The target is the HTH-type transcriptional regulator Xre from Sporomusa.

Target sequence: MLGERLKQLREKKKLTQQEMANLLGIARGTYAHYEINSREPDNATLGRLADFFGVTTDELLGRQKNTQVDKEISQEELTKLFESLSPEEQKAFLIKHIIPILGDDHRSK

Starting antibody Fv, numbered sequentially along each chain: VH: EVQLVESGGGLVKPGGSLKLSCAASGFTFSDYLMSWVRQTPEKRLEWVAMIEHDGSKKYYPDSVKGRFTISRDNAKNTLYLQMSSLRSEDTAMYYCARGMLQPIYDYWGQGTLVTVSA VL: DIQMTQSPASQSASLGESVTITCLASQTIDTNLAWYQQKPGKSPQLLIYAARVLQDGVPSRFSGSGSGTKFSFKISSLQAEDFVSYYCQQFKTLSTTFGGGTKLEIK

Predicted starting complex, target first:
């Protein structure tokens, strides 16, 4: 959830809620509502928060669509599926499912 | 990588006009408050224009209000500063700057020099 | 507008020494202060925000402190690349203002 991620990231930078609110130009109470999920920032603010904390907006929101491979598919099943594909299908599979989850962090197949 | 590249500076006479541009890349330009900050020959830094991410609000110090207009084209990732009725005290290096969260400038361009001289 | 008085205007020091630069605000700005470094011929670079928090990638020899109206910026164990100019900035108000700057020179 957004609020819990914001709290974790803020605390990792050792910022108080008041200091974070000051950086955003809002009241501390408004920021506190973001952390308990009773209000959401607008999309522009979400984008800037993600960049400020060094994460993607999907990571900030807890949306892991690019990591659906991490759900419950066994490594053996994924390997067998991949090896059964033609080279063109392997390329399509990597583009659709694997390359997005590698993101900026790095290479592993 | 975030890049801001200013252009449009030059030599103008007092009372003249000049339009500065700033090309932005490497980030979602339409999410950010943007500013023009100038540095005088005496090395003083001075904010001169600020625009909200969607262009809905613009802010100026009294020293330039009515003479300078900030604008942005979010489709082209470009920030502008239209300067008119220029004075010798407007001579400065003009920087395009990205507001991190508030007008705290985490990325600056290289600057473009404006010289106002008779 | 909030006036920022930065001192000293210039400071000489030797490699390995420590220096402290001060900014005074004409009214309280809480912790809404940033510090910038500017190398000759380059644009300013953000070092510190919220009076004390280092921007990512900034060496730990840089530090900031203070709240309210009095703020300090310290460089410990000066290195050759540190002998450049430094500025504070208040961002409590949208009419943001900068200190006058400090040029740090090698003895």
């Amino acid at each position: 959830m957004l609020g819990e991620r914001l709290k974790q990231l803020r605390e990792k930078k050792k910022l108080t809620q008041q200091e974070m609110a000051n950086l955003l130009g809002i009241a501390r109470g408004t920021y506190a509502h973001y952390e308990i999920n009773s209000r959401e920032p607008d999309n522009a603010t979400l984008g800037r928060l993600a960049d400020f904390f060094g994460v993607t907006t999907d990571e900030l929101l807890g949306r892991q669509k690019n990591t659906q491979v991490d759900k419950e598919i066994s490594q053996e099943e994924l390997t067998k599926l991949f090896e059964s594909l033609s080279p063109e299908e392997q390329k399509a599979f990597l583009i659709k499912h694997i390359i997005p989850i590698l993101g900026d962090d790095h290479r592993s197949k | 990588e975030v890049q801001l590249v200013e252009s449009g500076g030059g030599l103008v006479k007092p009372g003249g006009s000049l339009k500065l541009s700033c090309a932005a890349s490497g980030f979602t330009f339409s999410d950010y408050l943007m500013s023009w900050v100038r540095q005088t020959p005496e090395k003083r830094l001075e904010w001169v224009a600020m625009i909200e991410h969607d262009g809905s609000k613009k802010y100026y110090p009294d020293s330039v209000k009515g003479r300078f207009t900030i604008s942005r084209d979010n489709a082209k990732n470009t920030l502008y500063l239209q300067m008119s009725s220029l004075r010798s005290e407007d001579t400065a290096m003009y920087y395009c700057a990205r507001g991190m969260l508030q007008p705290i400038y985490d990325y600056w361009g290289q600057g473009t020099l404006v010289t106002v001289s008779a | 507008d909030i006036q920022m008085t930065q001192s000293p205007a210039s400071q000489s020091a030797s490699l390995g020494e420590s220096v402290t630069i001060t900014c005074l605000a004409s009214q309280t700005i809480d912790t809404n202060l940033a510090w910038y470094q500017q190398k000759p011929g380059k644009s300013p670079q953000l070092l510190i925000y919220a009076a004390r928090v280092l921007q990512d990638g900034v060496p730990s020899r840089f530090s900031g402190s203070g709240s309210g109206t009095k703020f300090s910026f310290k460089i410990s164990s000066l290195q050759a690349e540190d002998f450049v100019s430094y500025y504070c900035q208040q961002f409590k108000t949208l009419s943001t203002t900068f200190g006058g700057g400090t040029k740090l020179e090698i003895k």

Every structure and binding outcome here is a computed prediction, not a measurement.

Q: In round 1, is light-chain T31→V an upgrade?

A: No, it is a predicted downgrade. Threonine and valine both only graze target E19 and N22, so the local contacts explain little. Elsewhere, heavy-chain L101 loses its contact with target L24. The starting design remains the incumbent.

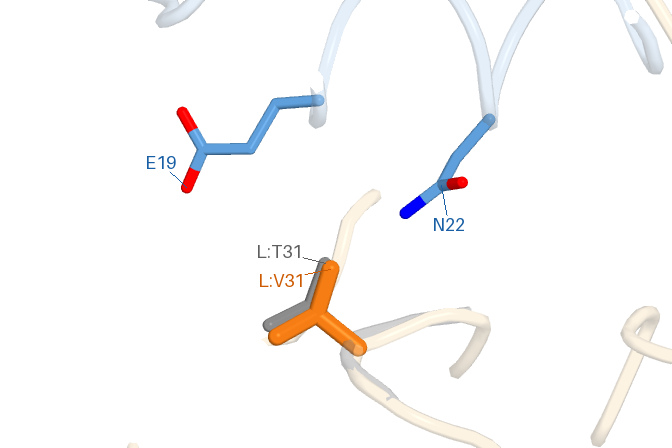
Light-chain T31→V near target E19 and N22, with the old binder overlaid on the new pose (old side chain gray, new orange, target residues blue). Here and below, any dashes link polar atoms that lie close in one sampled model; the text goes by what most predictions agree on, which may be fewer bonds.

Q: In round 2, does the heavy-chain Q102→V variant hold on to the target more tightly?

A: Seemingly not; its predicted grip loosens sharply. The glutamine, in CDR-H3, lies against target L23, L24 and G25 and forms a backbone-to-backbone hydrogen bond with L23. Valine branches close to the backbone and might distort this loop, but the variant cannot be placed reliably, so that is a guess.

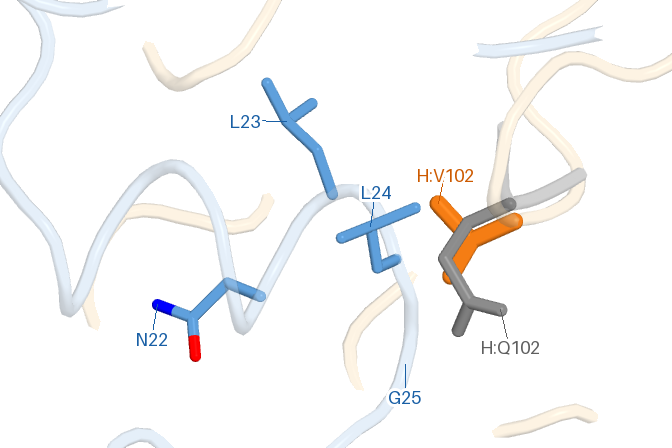
Heavy-chain Q102→V, overlaid on the earlier design's pose, with target N22, L23, L24 and G25.

Q: In round 3, would dropping light-chain N32→A/Y49→F mean missing a better binder?

A: No, drop it; predicted binding declines. Alanine gives up asparagine's contact with target N22. Phenylalanine keeps tyrosine's contacts with target L23 and F52, and heavy-chain L101 gains target L49. The lost N22 contact is a plausible cause, though the missing tyrosine hydroxyl could also matter.

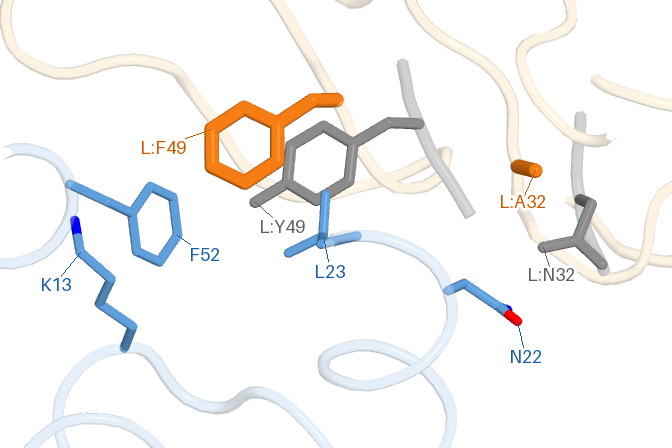
Light-chain N32→A/Y49→F with target K13, N22, L23 and F52.

Q: In round 4, does the heavy-chain D31→I variant bind more tightly than the incumbent?

A: Yes, it is predicted to bind more tightly. The aspartate, in CDR-H1, touches target A44 and hydrogen-bonds through its backbone to target R48. Isoleucine keeps both interactions and adds packing against target G47 and R48, so the gain probably comes from covering more of this helix. The edit carries forward.

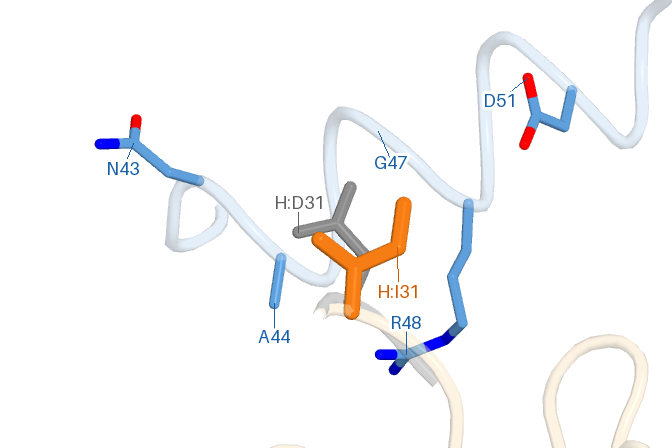
Heavy-chain D31→I with target N43, A44, G47, R48 and D51.

Q: In round 5, is heavy-chain M100→K/light-chain N32→L worth pursuing for binding?

A: No, it is expected to bind worse. Lysine still meets target F52, and leucine still meets target N22. However, heavy-chain L101 loses target L24, and heavy-chain Q102 trades its backbone bond with target L23 for a hydrogen bond to the backbone of N22. Either new side chain could be mismatched: one puts charge beside an aromatic ring, the other grease beside an amide.

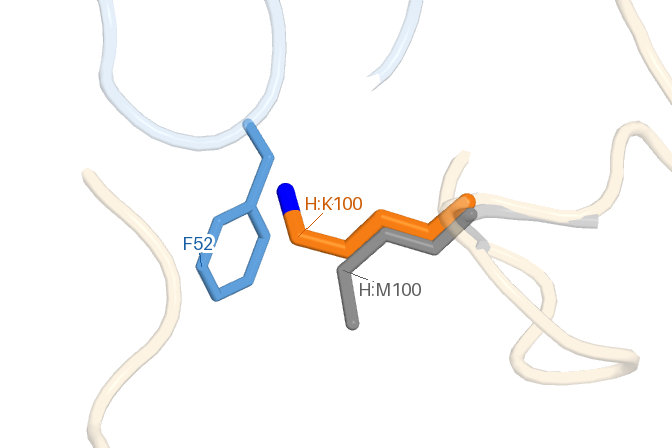
Heavy-chain M100→K beside target F52.

Q: In round 6, is heavy-chain P103→L/light-chain R52→H an upgrade?

A: Yes, a large predicted upgrade, and both edits join the incumbent. In CDR-L2, arginine forms a salt bridge with target E19 and a hydrogen bond to the backbone of target K14. Histidine instead rests against E19 and hydrogen-bonds to it, and light-chain T31 gains a hydrogen bond there too. Heavy-chain Y32 adds packing against target D51, and heavy-chain L101 against target L49, while heavy-chain Q102 loses target L23 and G25, backbone bond included.

Neither proline nor leucine at heavy-chain 103 touches the target steadily, but removing proline may let CDR-H3 settle differently. Neither edit can claim the credit alone.

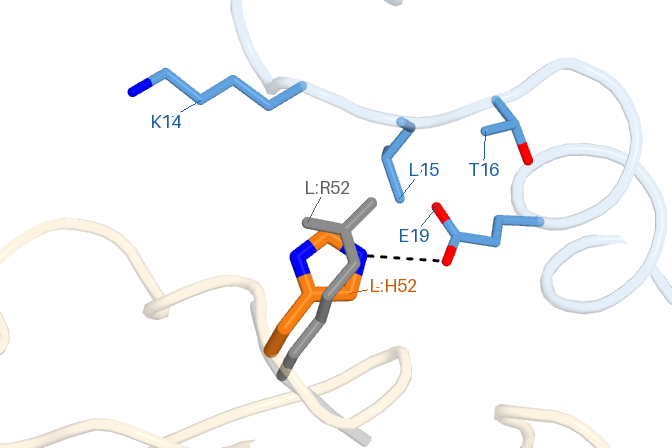
Light-chain R52→H with target K14, L15, T16 and E19.

Q: In round 7, does heavy-chain I31→V/L101→K give a firmer hold on the target?

A: Seemingly not; the modelled grip is far looser. The leucine nestles among target L23, L24, R48, L49 and F52, with a backbone hydrogen bond to R48. Lysine reaches only target L24 and G25, probably because this mostly oily pocket disfavors a charge. Valine also gives up packing against target G47 and R48, and heavy-chain Q102 loses target L24.

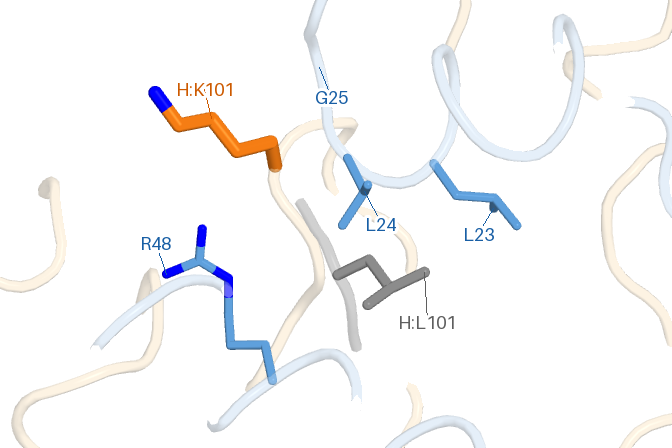
Heavy-chain L101→K with target L23, L24, G25 and R48, the old binder overlaid on the new pose.

Q: In round 8, would passing over heavy-chain Y32→R/L101→I mean missing a better binder?

A: No, computed binding declines. Arginine stays against target R48 but replaces tyrosine's packing and hydrogen bond at target D51 with a salt bridge. Isoleucine keeps all of leucine's contacts except target L49. The cost may lie in a less completely filled pocket, the lost aromatic ring, or both.

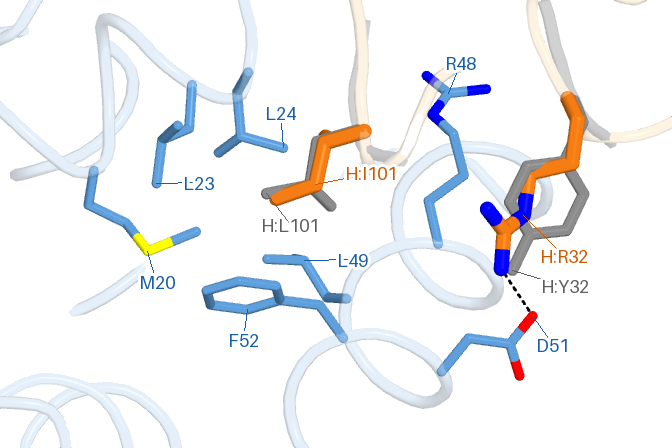
Heavy-chain Y32→R/L101→I with target M20, L23, L24, R48, L49, D51 and F52.

Q: In round 9, does the heavy-chain Q102→Y/I104→V variant bind more tightly than the incumbent?

A: Yes, modelled binding is tighter, and both edits carry forward. The incumbent's glutamine touches only target L24. Tyrosine covers target L24 and G25 and restores the backbone-to-backbone hydrogen bond with target L23. Heavy-chain 104 just brushes that same L23 before and after. The contacts point toward tyrosine, though the two edits are not tested separately.

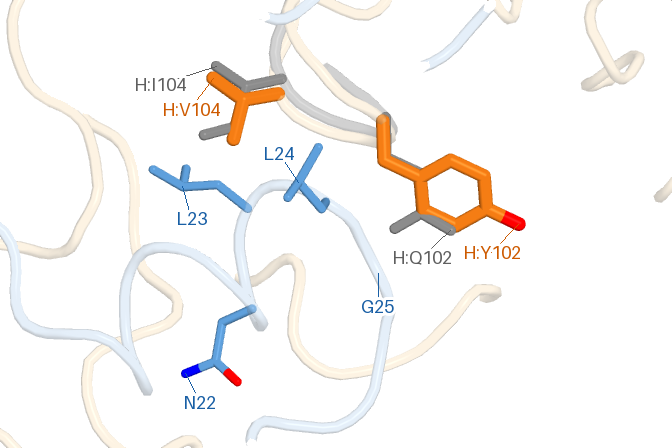
Heavy-chain Q102→Y/I104→V with target N22, L23, L24 and G25.

Q: In round 10, is heavy-chain Y32→E/L101→W worth pursuing?

A: No, it is predicted to bind far worse. No trustworthy pose emerges, so only the old contacts offer clues. Glutamate would put a negative charge where tyrosine hydrogen-bonds to the acidic target D51, and tryptophan may be too bulky for leucine's pocket.

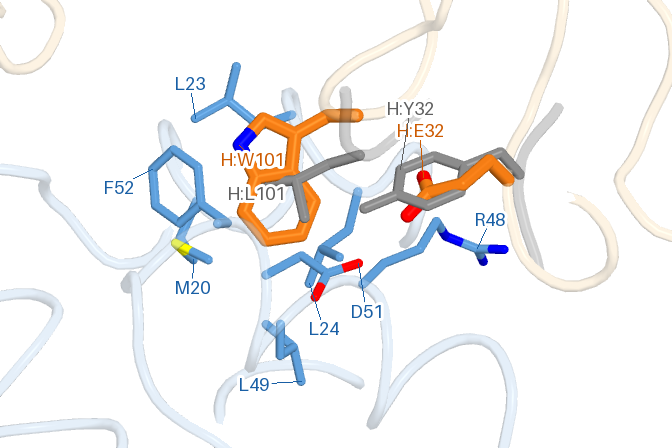
Heavy-chain Y32→E/L101→W with target M20, L23, L24, R48, L49, D51 and F52.

Q: In round 11, is heavy-chain I31→E/light-chain V53→A an upgrade?

A: No, more of a predicted sidegrade, so the incumbent stays. Glutamate keeps target A44, G47 and the backbone bond to R48, but loses packing against R48 and sits near the like charge of target D51. Alanine hardly reaches target L15, where valine rests, and heavy-chain Y32 loses packing against target D51. The contacts do not explain why these losses cost so little.

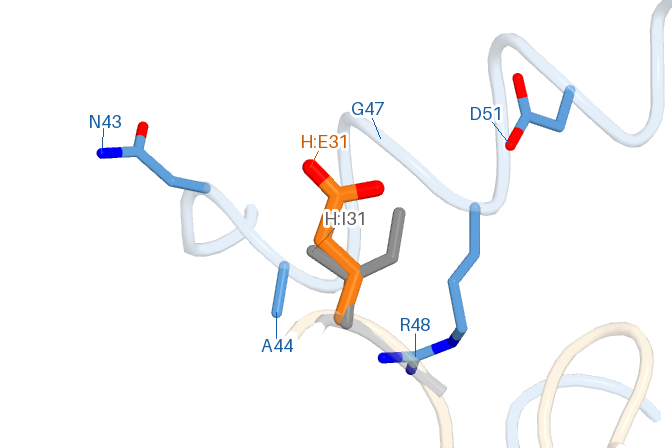
Heavy-chain I31→E with target N43, A44, G47, R48 and D51.

Q: In round 12, does the light-chain Y49→R variant hold on more tightly?

A: Seemingly not; its computed grip loosens greatly. This framework tyrosine lies across target L15, L23 and F52. Arginine keeps the latter two, loses L15 and brings its positive charge near target K13. Light-chain T31 also loses its hydrogen bond to target E19, although light-chain F91 gains target N22. Repulsion and poorer hydrophobic coverage are the likely causes.

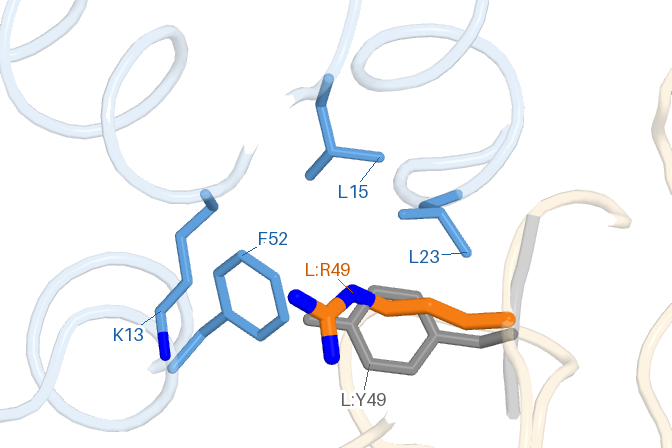
Light-chain Y49→R with target K13, L15, L23 and F52.

Q: In round 13, would leaving out heavy-chain Y102→P/light-chain Y49→W mean missing a better binder?

A: No, leave it out; predicted binding falls steeply. Tryptophan retains target L15, L23 and F52. Proline touches target L23 and L24 but loses G25 and the backbone bond with L23, and heavy-chain L101 loses its backbone bond to target R48. Proline is rigid and lacks a backbone NH, making it the likelier culprit, though tryptophan's bulk may contribute.

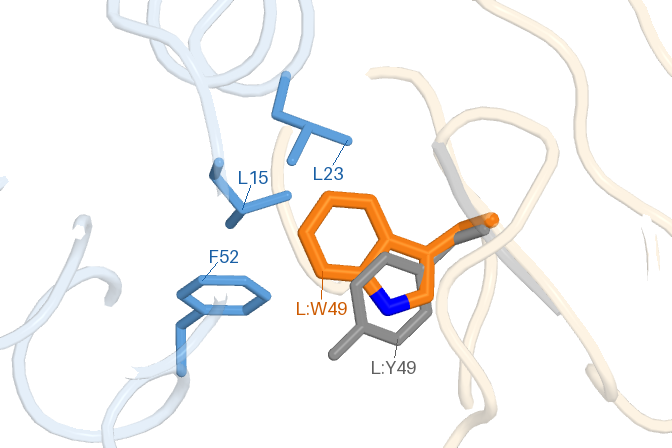
Light-chain Y49→W with target L15, L23 and F52, the old binder overlaid on the new pose.

Q: In round 14, does the heavy-chain Y102→P/light-chain H52→R variant bind more tightly than the incumbent?

A: No; binding is expected to be much weaker. Arginine replaces histidine's hydrogen bond to target E19 with a salt bridge and regains the backbone of target K14. Proline touches only target L24, and the backbone bonds to target L23 and R48 vanish again. That repetition suggests proline disrupts CDR-H3, but undoing half of round 6 may hurt too.

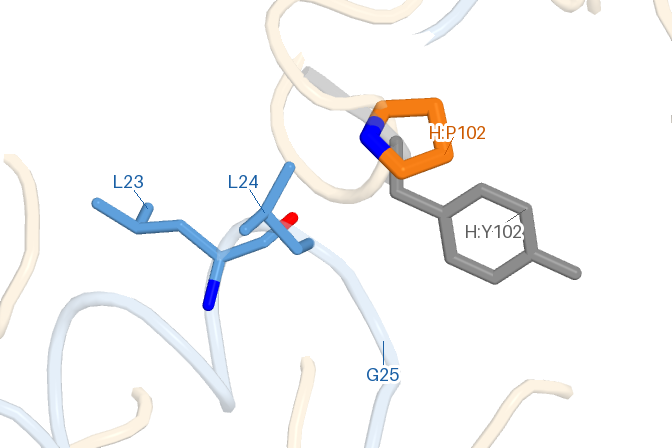
Heavy-chain Y102→P with target L23, L24 and G25.

Q: In round 15, is heavy-chain Y32→K/M100→W worth pursuing for binding?

A: No, its computed binding is far worse. Lysine, like arginine earlier, stays against target R48 and swaps tyrosine's contacts with target D51 for a salt bridge. Tryptophan keeps methionine's contact with target F52. Heavy-chain L33 gains target R48, but heavy-chain Y102 loses its backbone bond with target L23. A salt bridge may be a poor substitute for tyrosine, or tryptophan may displace the loop.

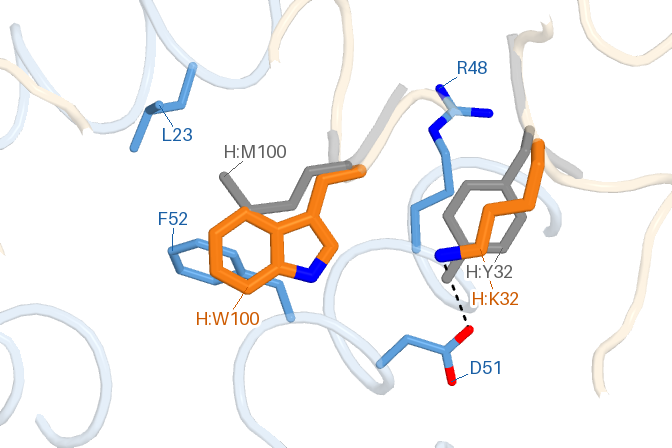
Heavy-chain Y32→K/M100→W with target L23, R48, D51 and F52.

The best design overall comes from round 9 and carries heavy-chain D31→I/Q102→Y/P103→L/I104→V and light-chain R52→H. It is predicted to bind far better than the start, with a confidently modelled interface.

Final sequence: VH: EVQLVESGGGLVKPGGSLKLSCAASGFTFSIYLMSWVRQTPEKRLEWVAMIEHDGSKKYYPDSVKGRFTISRDNAKNTLYLQMSSLRSEDTAMYYCARGMLYLVYDYWGQGTLVTVSA VL: DIQMTQSPASQSASLGESVTITCLASQTIDTNLAWYQQKPGKSPQLLIYAAHVLQDGVPSRFSGSGSGTKFSFKISSLQAEDFVSYYCQQFKTLSTTFGGGTKLEIK

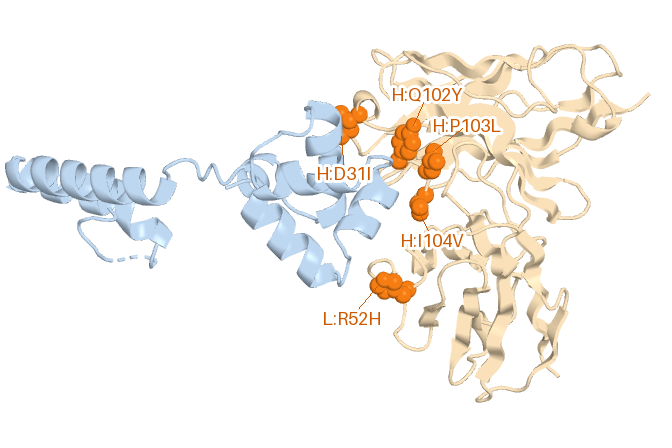
The final complex, with the target pale blue, the binder pale orange and side chains that differ from the start as orange spheres.

So what does this target want? The predictions favor a hydrophobic center: heavy-chain L101 among target L23, L24, R48, L49 and F52, supported by heavy-chain M100 and the aromatic light-chain Y49 and F91. In CDR-H1, they favor a residue 31 that reaches target G47, such as isoleucine, and tyrosine at 32 against target R48 and D51. Heavy-chain Y102 suits target L24 and G25 while its backbone bonds to L23, with heavy-chain L103 and V104 alongside.

Around the edge, the favored light-chain partners are mostly polar: T31 and H52 for target E19, N32 for target N22, and D56 for target K13.

The predictions argue against arginine at light-chain 49 and valine at light-chain 31 or heavy-chain 102. With less certainty, since the edits come in pairs, they also discourage proline at heavy-chain 102, charge at heavy-chain 32, charge or extra bulk at heavy-chain 100 and 101, and nonpolar replacements for light-chain N32.